Interviewer: How does a nanobody grip a mostly helical surface where greasy side chains lie among charged and polar ones? It has to cover the former without leaving the latter short of partners. The target here is hemerythrin.

Target sequence: MGFEIPEPFVWDESFMVFYEELDEEHKGLFQACFDMSKDKTSKKALEKFQQVISDHFVNEETYMIRAIYPALMPHKRQHDAFLHKIEDWEAPVSDVDVIFAKDWLVNHIKTTDFKYIGKLYHAKGVTDR

Starting nanobody: QVQLVESGGGLVQAGGSLRLSCAASESISSISVMGWFRQAPGPEREFVATINLSSGEAYYRNSVKGRFTISRDNAKNTVYLQMNNMKPEDTAVYYCAAVFRRSSDSPENSLYWGQGTQVTVSS

This is the structural model for those sequences.
């Protein structure tokens, strides 16, 4: 099942998970992916994307272990698979690679991340939405 | 197989201190997150403290903040929980847990729990 990839590739409220720090990190993922897409020859932009993704995944998994979230391991397996996929990328990145990253982010947030809404005890930024 | 072994539990008077240790059978450079959790008789296990080993950031349950400190010793593959000014409500079995990093070529089960150590705080 696919979700539409926003154009321009910018985070909007439809991606909100209602944990302030995680939502801010998601905005950063969109920005890093957008920057990479605008200069596919930049090794620096690719490395920034890889780093921001990796840092976000560790922090998100930290929220999950803190909450003793039952689906932590299947969620983390998706993170690890994506990291494995992108770790071998080299600049220039292809349009196919950029589309893959955008599609993965959109679908992962709206399917897998949405499952933890309301379930991450002690997380900052929880709202009623 | 990864193993986590807690030690340092015991009986302490209210206001006293204990230091818990969690020794990992593998290098803690392979671990992305470690934490201490506790379970008293009754409902569910709850987090006490976590440390993100990539960033070094520590986070504490509000009721222990300022009294407990999580720290690490990479040379000994060990994470500690220093517990000061202990209270009867801190009485529980304390567990450590670790989330391991992924190598790009060998994803495996990455969440491990220790067997626990009893901490009892007498009033």
């Amino acid at each position: 099942m696919g979700f539409e990839i926003p154009e321009p590739f910018v985070w909007d409220e439809s991606f909100m998970v209602f944990y302030e720090e995680l939502d801010e990190e998601h905005k950063g993922l969109f920005q890093a992916c957008f920057d990479m897409s605008k200069d596919k020859t930049s090794k620096k932009a690719l490395e920034k994307f890889q780093q921001v993704i990796s840092d976000h995944f560790v922090n998100e998994e930290t929220y999950m272990i803190r909450a003793i979230y039952p689906a932590l391991m299947p969620h983390k397996r998706q993170h690890d698979a994506f990291l494995h996929k992108i770790e071998d990328w080299e600049a220039p990145v292809s349009d196919v690679d950029v589309i893959f990253a955008k599609d993965w982010l959109v679908n992962h947030i709206k399917t897998t991340d949405f499952k933890y809404i309301g379930k991450l005890y002690h997380a900052k930024g929880v709202t009623d939405r | 197989q990864v193993q986590l072994v807690e030690s340092g539990g015991g009986l302490v008077q209210a206001g006293g201190s204990l230091r818990l240790s969690c020794a990992a059978s593998e290098s803690i450079s392979s671990i992305s997150v470690m934490g201490w959790f506790r379970q008293a008789p009754g409902p569910e296990r709850e987090f006490v403290a976590t440390i993100n080993l990539s960033s070094g950031e520590a986070y504490y349950r509000n009721s222990v903040k300022g009294r407990f400190t999580i720290s690490r010793d990479n040379a000994k593959n060990t994470v500690y929980l220093q517990m000061n000014n202990m209270k009867p409500e801190d009485t529980a079995v304390y567990y450590c847990a670790a989330v391991f990093r992924r190598s790009s070529d060998s994803p495996e089960n990455s969440l491990y729990w220790g067997q626990g150590t009893q901490v009892t705080v007498s009033s």

Designer: Every structure and outcome here comes from computation, with nothing measured in an assay. Numbering runs sequentially along each chain, without an antibody scheme. At the start, binder framework residues F37, R45, F47 and W113 together cover target I65, R66 and I68. CDR1 meets target V58 and T62, binder Y59 in CDR2 rests against target R66, and CDR3 reaches target I65, M73, K76 and D80.

Interviewer: What happens with the first mutation, S106E in CDR3?

Designer: Computed binding stays about level. Neither serine nor glutamate holds a steady contact with the target, so the added charge has no evident partner. Binder R101 gains a backbone hydrogen bond to target K76, without a clear benefit. The starting design stays.

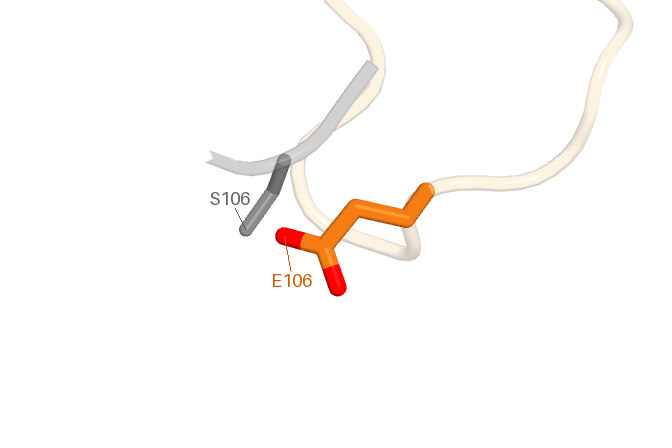
S106E, with the old binder laid onto the new pose, the old side chain gray and the new one orange; target residues, blue in close-ups, are too distant to appear. Dashes in these pictures mark polar contacts in a single prediction; the text goes by what most predictions agree on, which may be fewer bonds.

Interviewer: And N52Q, in CDR2?

Designer: Predicted affinity increases. The asparagine only grazes target V58, N59 and T62, whereas the glutamine lies against V58 and forms hydrogen bonds with N59 and T62. Glutamine carries the same amide on a chain one methylene longer, which probably brings it within reach of those polar partners. This becomes the best design so far, and N52Q is carried forward.

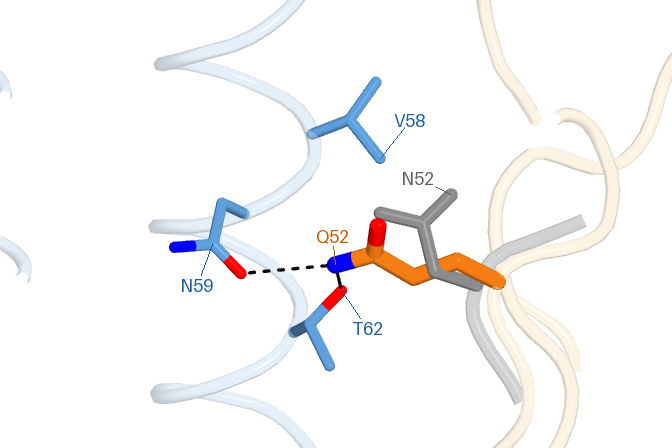
N52Q beside target V58, N59 and T62.

Interviewer: What does S110P do in CDR3?

Designer: Computed binding goes down sharply. Proline still sits against target M73 and K76, as serine does, but contacts disappear elsewhere: binder S32 leaves target V58, binder L111 leaves target M73, and binder W113 leaves target I65. Proline restricts the backbone and removes its amide hydrogen, so it may disfavor the loop shape that suits this surface. Serine stays.

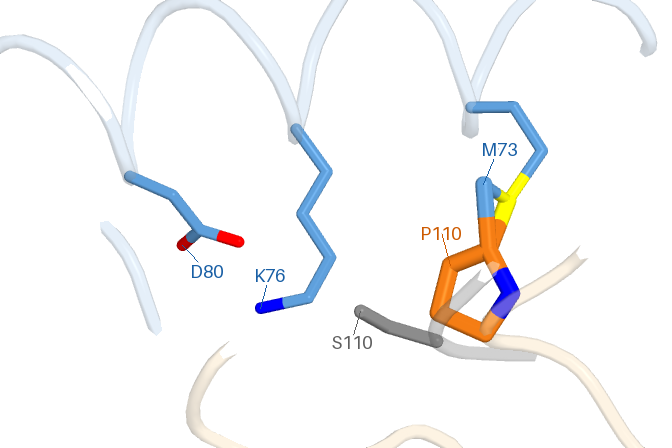
S110P with target M73, K76 and D80.

Interviewer: How does the CDR3 combination F100A+R101L+S104R fare?

Designer: It ranks far worse than the best design so far and is dropped. Beforehand, binder F100 and R101 make backbone hydrogen bonds to target K76, while binder S104 has no lasting contact. The variant cannot be placed reliably on the target, so its contacts are unknown. Replacing the aromatic ring and moving a charge might unsettle the loop, but this step cannot single out a cause.

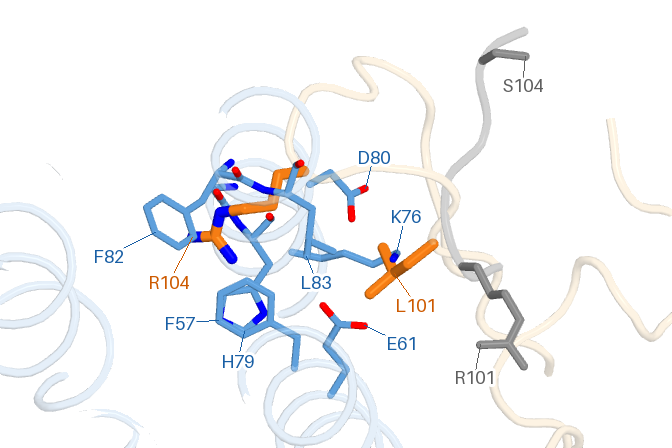
R101L and S104R laid onto the earlier design's pose, with target residues including E61, K76, D80 and L83.

Interviewer: What about N109P, in the same loop?

Designer: It is predicted to impair binding. Both asparagine and proline only brush target M73, and binder S104 actually gains contact with target D80 and A81. The contacts don't explain the decline, though a backbone constraint from proline is possible. The asparagine is retained.

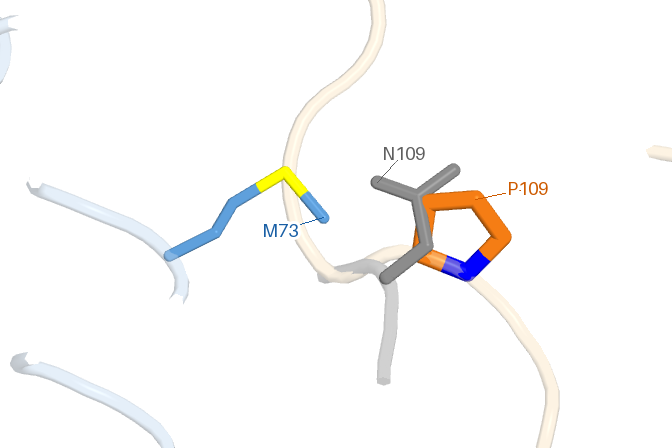
N109P near target M73.

Interviewer: And L111I, further along CDR3?

Designer: The ranking is essentially unchanged. Leucine touches target I65 and M73; with isoleucine the pose shifts, and the side chain meets target I65, I68 and L72. Binder V33 also gains target I65, but binder S32, S110 and W113 lose target V58, K76 and I65, respectively. The branched isomer seems to trade one set of contacts for a comparable one. Leucine stays.

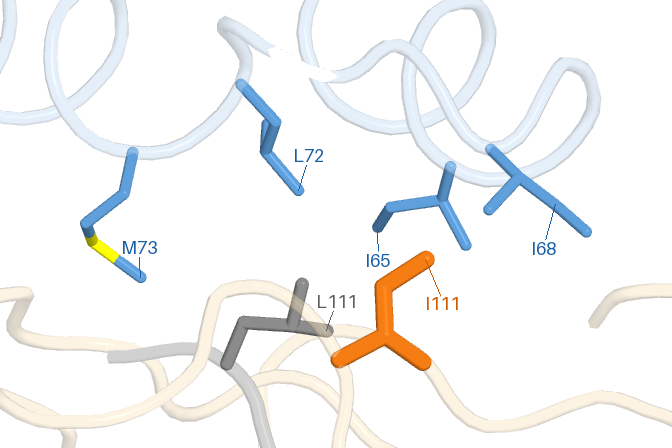
L111I among target I65, I68, L72 and M73.

Interviewer: What does S104R do on its own?

Designer: Predicted affinity holds about steady, and the mutation is not adopted. Serine has no stable partner, and arginine only skims target H84 and E87. An opposite charge nearby apparently offers little without a settled contact. This also suggests that S104R alone does not account for the large drop with F100A+R101L+S104R.

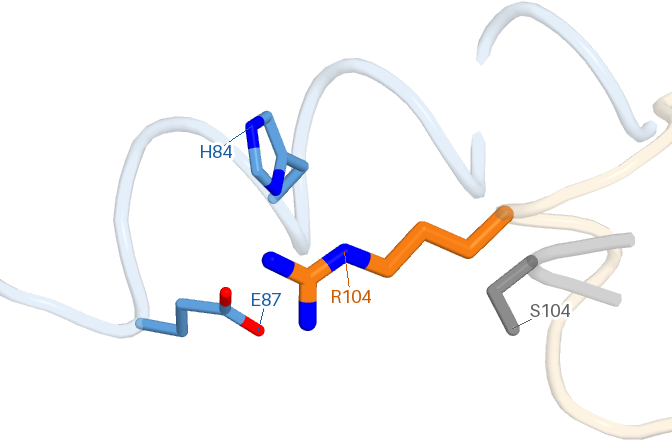
S104R with target H84 and E87.

Interviewer: The next step is T50Y, in CDR2. What is the result?

Designer: Computed binding falls steeply. Threonine makes light contact with target T62 and R66, and the tyrosine variant has no dependable pose. A large ring may not fit there, or the position may rely on threonine's particular branched shape. Threonine is kept.

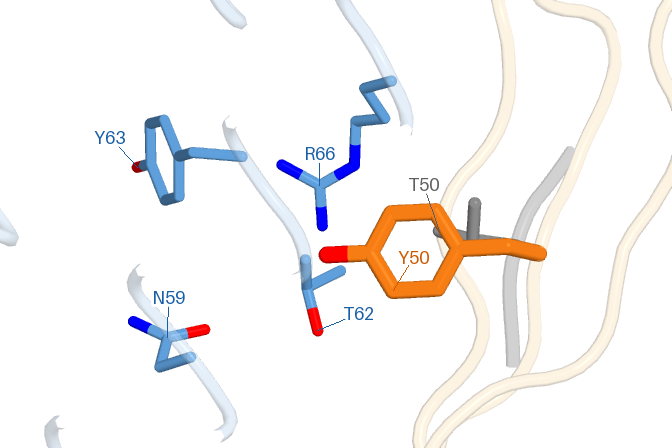
T50Y laid onto the earlier design's pose, with target N59, T62, Y63 and R66.

Interviewer: How about V33T, in CDR1?

Designer: That ranks worse. Valine rests against target T62, and threonine keeps that contact while adding a hydrogen bond to it. The side chains are similar in shape, but a hydroxyl replaces a methyl group. Taking that hydroxyl out of water may cost more than the new bond returns. Valine stays.

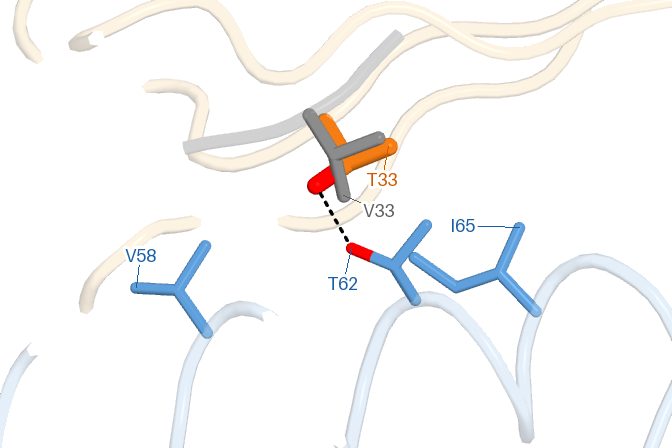
V33T beside target V58, T62 and I65.

Interviewer: What comes of S103V+S104R+S110P, all in CDR3?

Designer: Predicted affinity decreases greatly, so none is kept from this step. Binder position 103 goes from no steady contact to a backbone hydrogen bond with target D80, position 104 remains free, and position 110 still meets target M73 and K76. Those contacts don't account for the loss. S110P is the likeliest cause, since it produces a large drop alone.

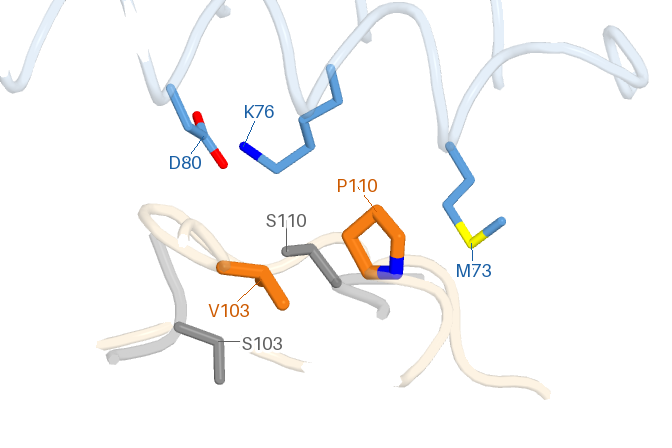
S103V and S110P with target M73, K76 and D80.

Interviewer: And L111F?

Designer: Computed binding goes down. Phenylalanine keeps leucine's contacts with target I65 and M73 and adds target L72, while binder V33 gains target I65. However, binder S32, S110 and W113 lose target V58, K76 and I65, respectively. Isoleucine brings those same losses without a penalty, so they cannot be the whole explanation; the bulkier, rigid ring may simply fit less comfortably. Leucine remains.

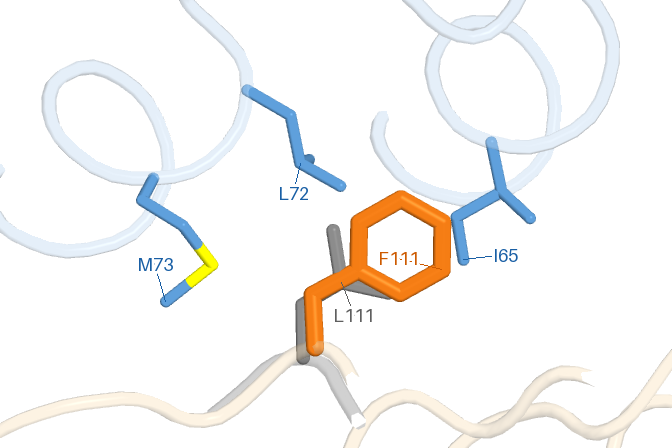
L111F against target I65, L72 and M73.

Interviewer: What happens with T50S?

Designer: It is predicted to impair binding severely and is discarded. In place of threonine's light contact with target T62 and R66, there is no trustworthy placement of the binder at all. Serine keeps the hydroxyl and lacks only a methyl group, so crowding cannot explain both this result and the tyrosine one. Threonine's branched shape may instead support the local structure of the binder.

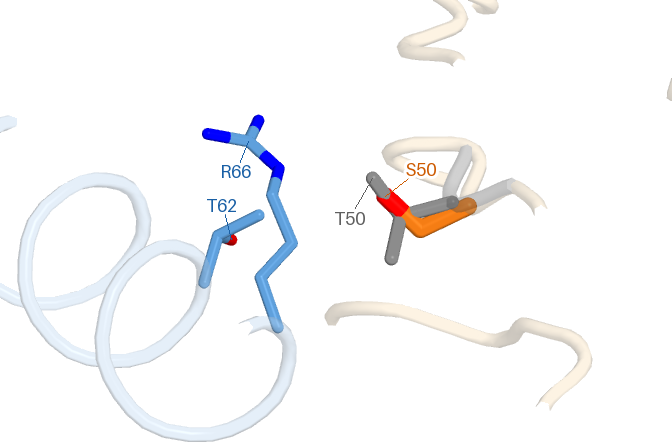
T50S laid onto the earlier design's pose, near target T62 and R66.

Interviewer: How does Y59R+R101T+E108Y, spanning CDR2 and CDR3, compare?

Designer: It ranks far worse. In the best design so far, binder Y59 lies against target R66, and binder R101 and E108 make backbone hydrogen bonds to target K76 and R77, respectively. The variant's pose is too uncertain to read. Putting arginine beside target R66 and removing an acid near target R77 could both be electrostatically unfavorable, but neither change is isolated. All three are left behind.

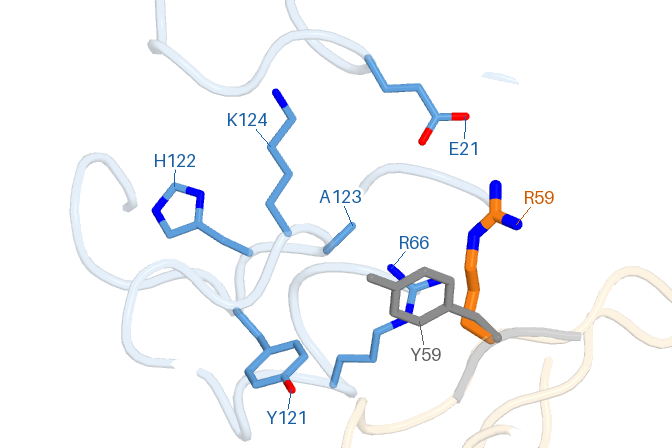
Y59R laid onto the earlier design's pose, with target residues including E21, R66, Y121 and K124.

Interviewer: And T50S+R101M+N109R, across those same loops?

Designer: Computed binding drops a long way, and the set is rejected. Originally, binder T50 lightly meets target T62 and R66, binder R101 has its backbone bond to target K76, and binder N109 brushes target M73. No reliable arrangement emerges afterward. T50S alone behaves likewise and could be sufficient, which leaves the effects of the other mutations unknown.

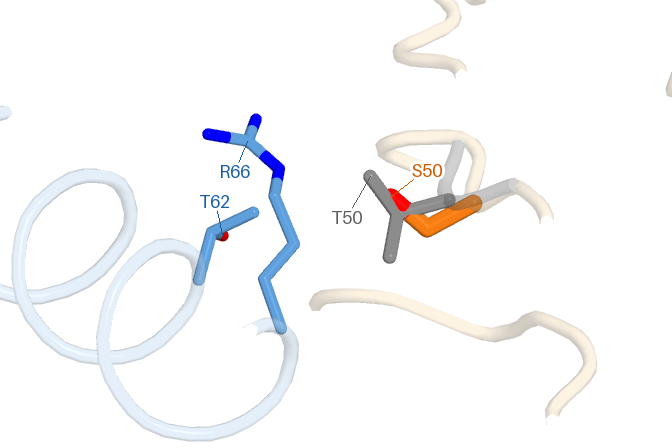
T50S from the combined variant, laid onto the earlier design's pose with target T62 and R66.

Interviewer: What comes of V99I+S103V+S104R, in CDR3?

Designer: Computed binding goes up. Binder V99 contacts target I65 and K76, and isoleucine keeps both while reaching target E61 and L72. Binder positions 103 and 104 start without steady partners; afterward V103 just grazes target D80 and R104 remains free. Binder R102 also gains contact with target H84.

The extra carbon at binder position 99 plausibly fills space among the target's hydrophobic residues and the carbon stems of its charged ones. Still, neither V99I nor S103V is tested alone, so the credit belongs to the combination. All three join N52Q in the best design so far.

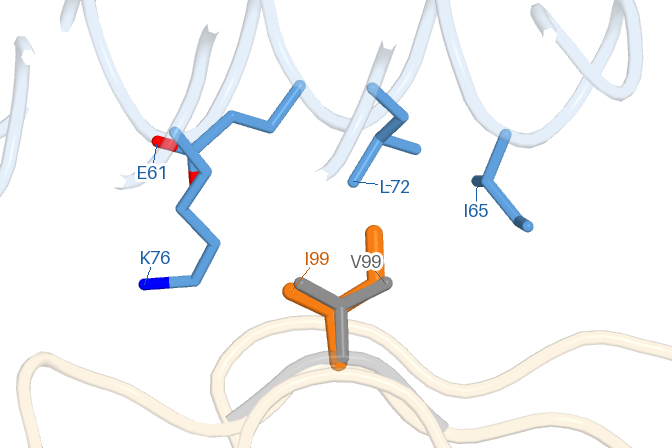
V99I among target E61, I65, L72 and K76.

Interviewer: What does Q52S do to that design?

Designer: Predicted affinity decreases. Glutamine's contact with target V58 and its hydrogen bonds to target N59 and T62 vanish, and serine finds no steady replacement. As with asparagine, a polar group appears insufficient when its side chain is too short. Glutamine is retained.

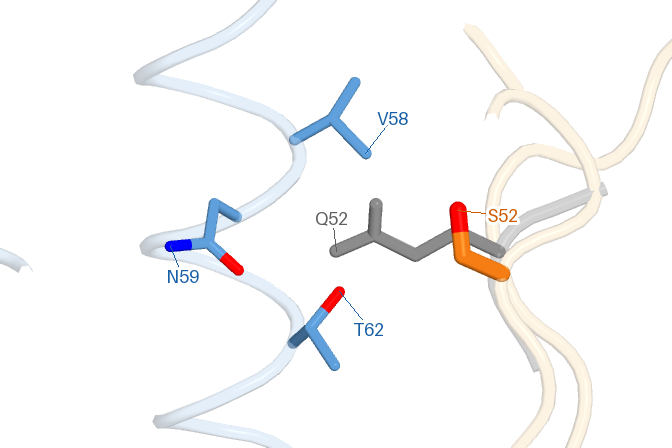
Q52S with target V58, N59 and T62.

Interviewer: And R101L+S106E+S110P, in CDR3?

Designer: It ranks far worse and is not carried forward. Binder position 101 goes from grazing target K76 to making a backbone hydrogen bond with it, position 106 stays unengaged, and position 110 still meets target M73 and K76. Elsewhere, binder R102, L111 and W113 lose target H84, M73 and I65, respectively. The latter two losses also occur with S110P alone, making the proline the main suspect, though the other mutations may contribute.

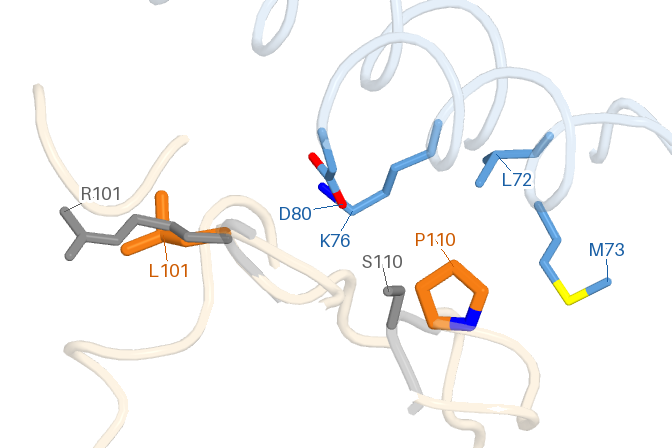
R101L and S110P with target L72, M73, K76 and D80.

Interviewer: Which design is best overall?

Designer: The one carrying N52Q+V99I+S103V+S104R. It ranks far better than the start, and its interface is predicted with confidence.

Final sequence: QVQLVESGGGLVQAGGSLRLSCAASESISSISVMGWFRQAPGPEREFVATIQLSSGEAYYRNSVKGRFTISRDNAKNTVYLQMNNMKPEDTAVYYCAAIFRRVRDSPENSLYWGQGTQVTVSS

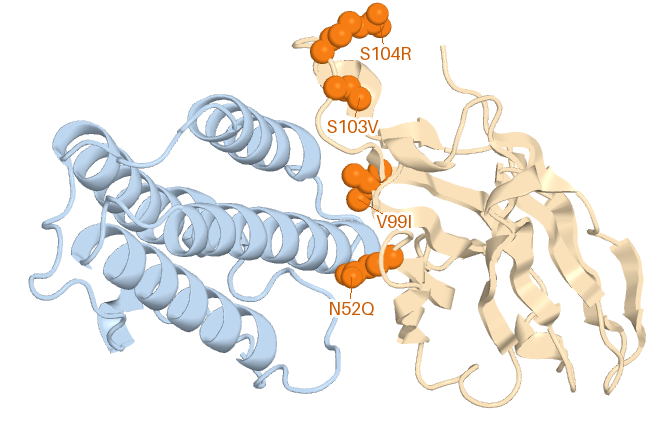
The whole final complex, with the target pale blue, the binder pale orange and side chains that differ from the start as orange spheres.

Interviewer: So what does this target want from a binder?

Designer: The predictions favor hydrophobic cover over target I65, I68, L72 and M73, supplied by binder F37, I99, L111 and W113. Aliphatic side chains suit the CDR3 part of that cover: isoleucine at 99, as part of its combination, and leucine or isoleucine at 111. Nearby, valine is preferred to threonine at binder position 33, against target T62.

Among the polar contacts, they favor glutamine at binder position 52, long enough to bond with target N59 and T62, and threonine at 50, which forms a hydrogen bond with target R66 in the final model. Binder F47 and Y59 also lie against that arginine. Binder R102 meets target D80 and H84 and forms a salt bridge with target E87, although no step tests it.

They disfavor proline at binder positions 109 and especially 110, serine or tyrosine at 50, a short side chain at 52, and phenylalanine at 111. Adding a charge alone at 104 or 106 makes little difference, and an extra contact is no guarantee of better predicted binding.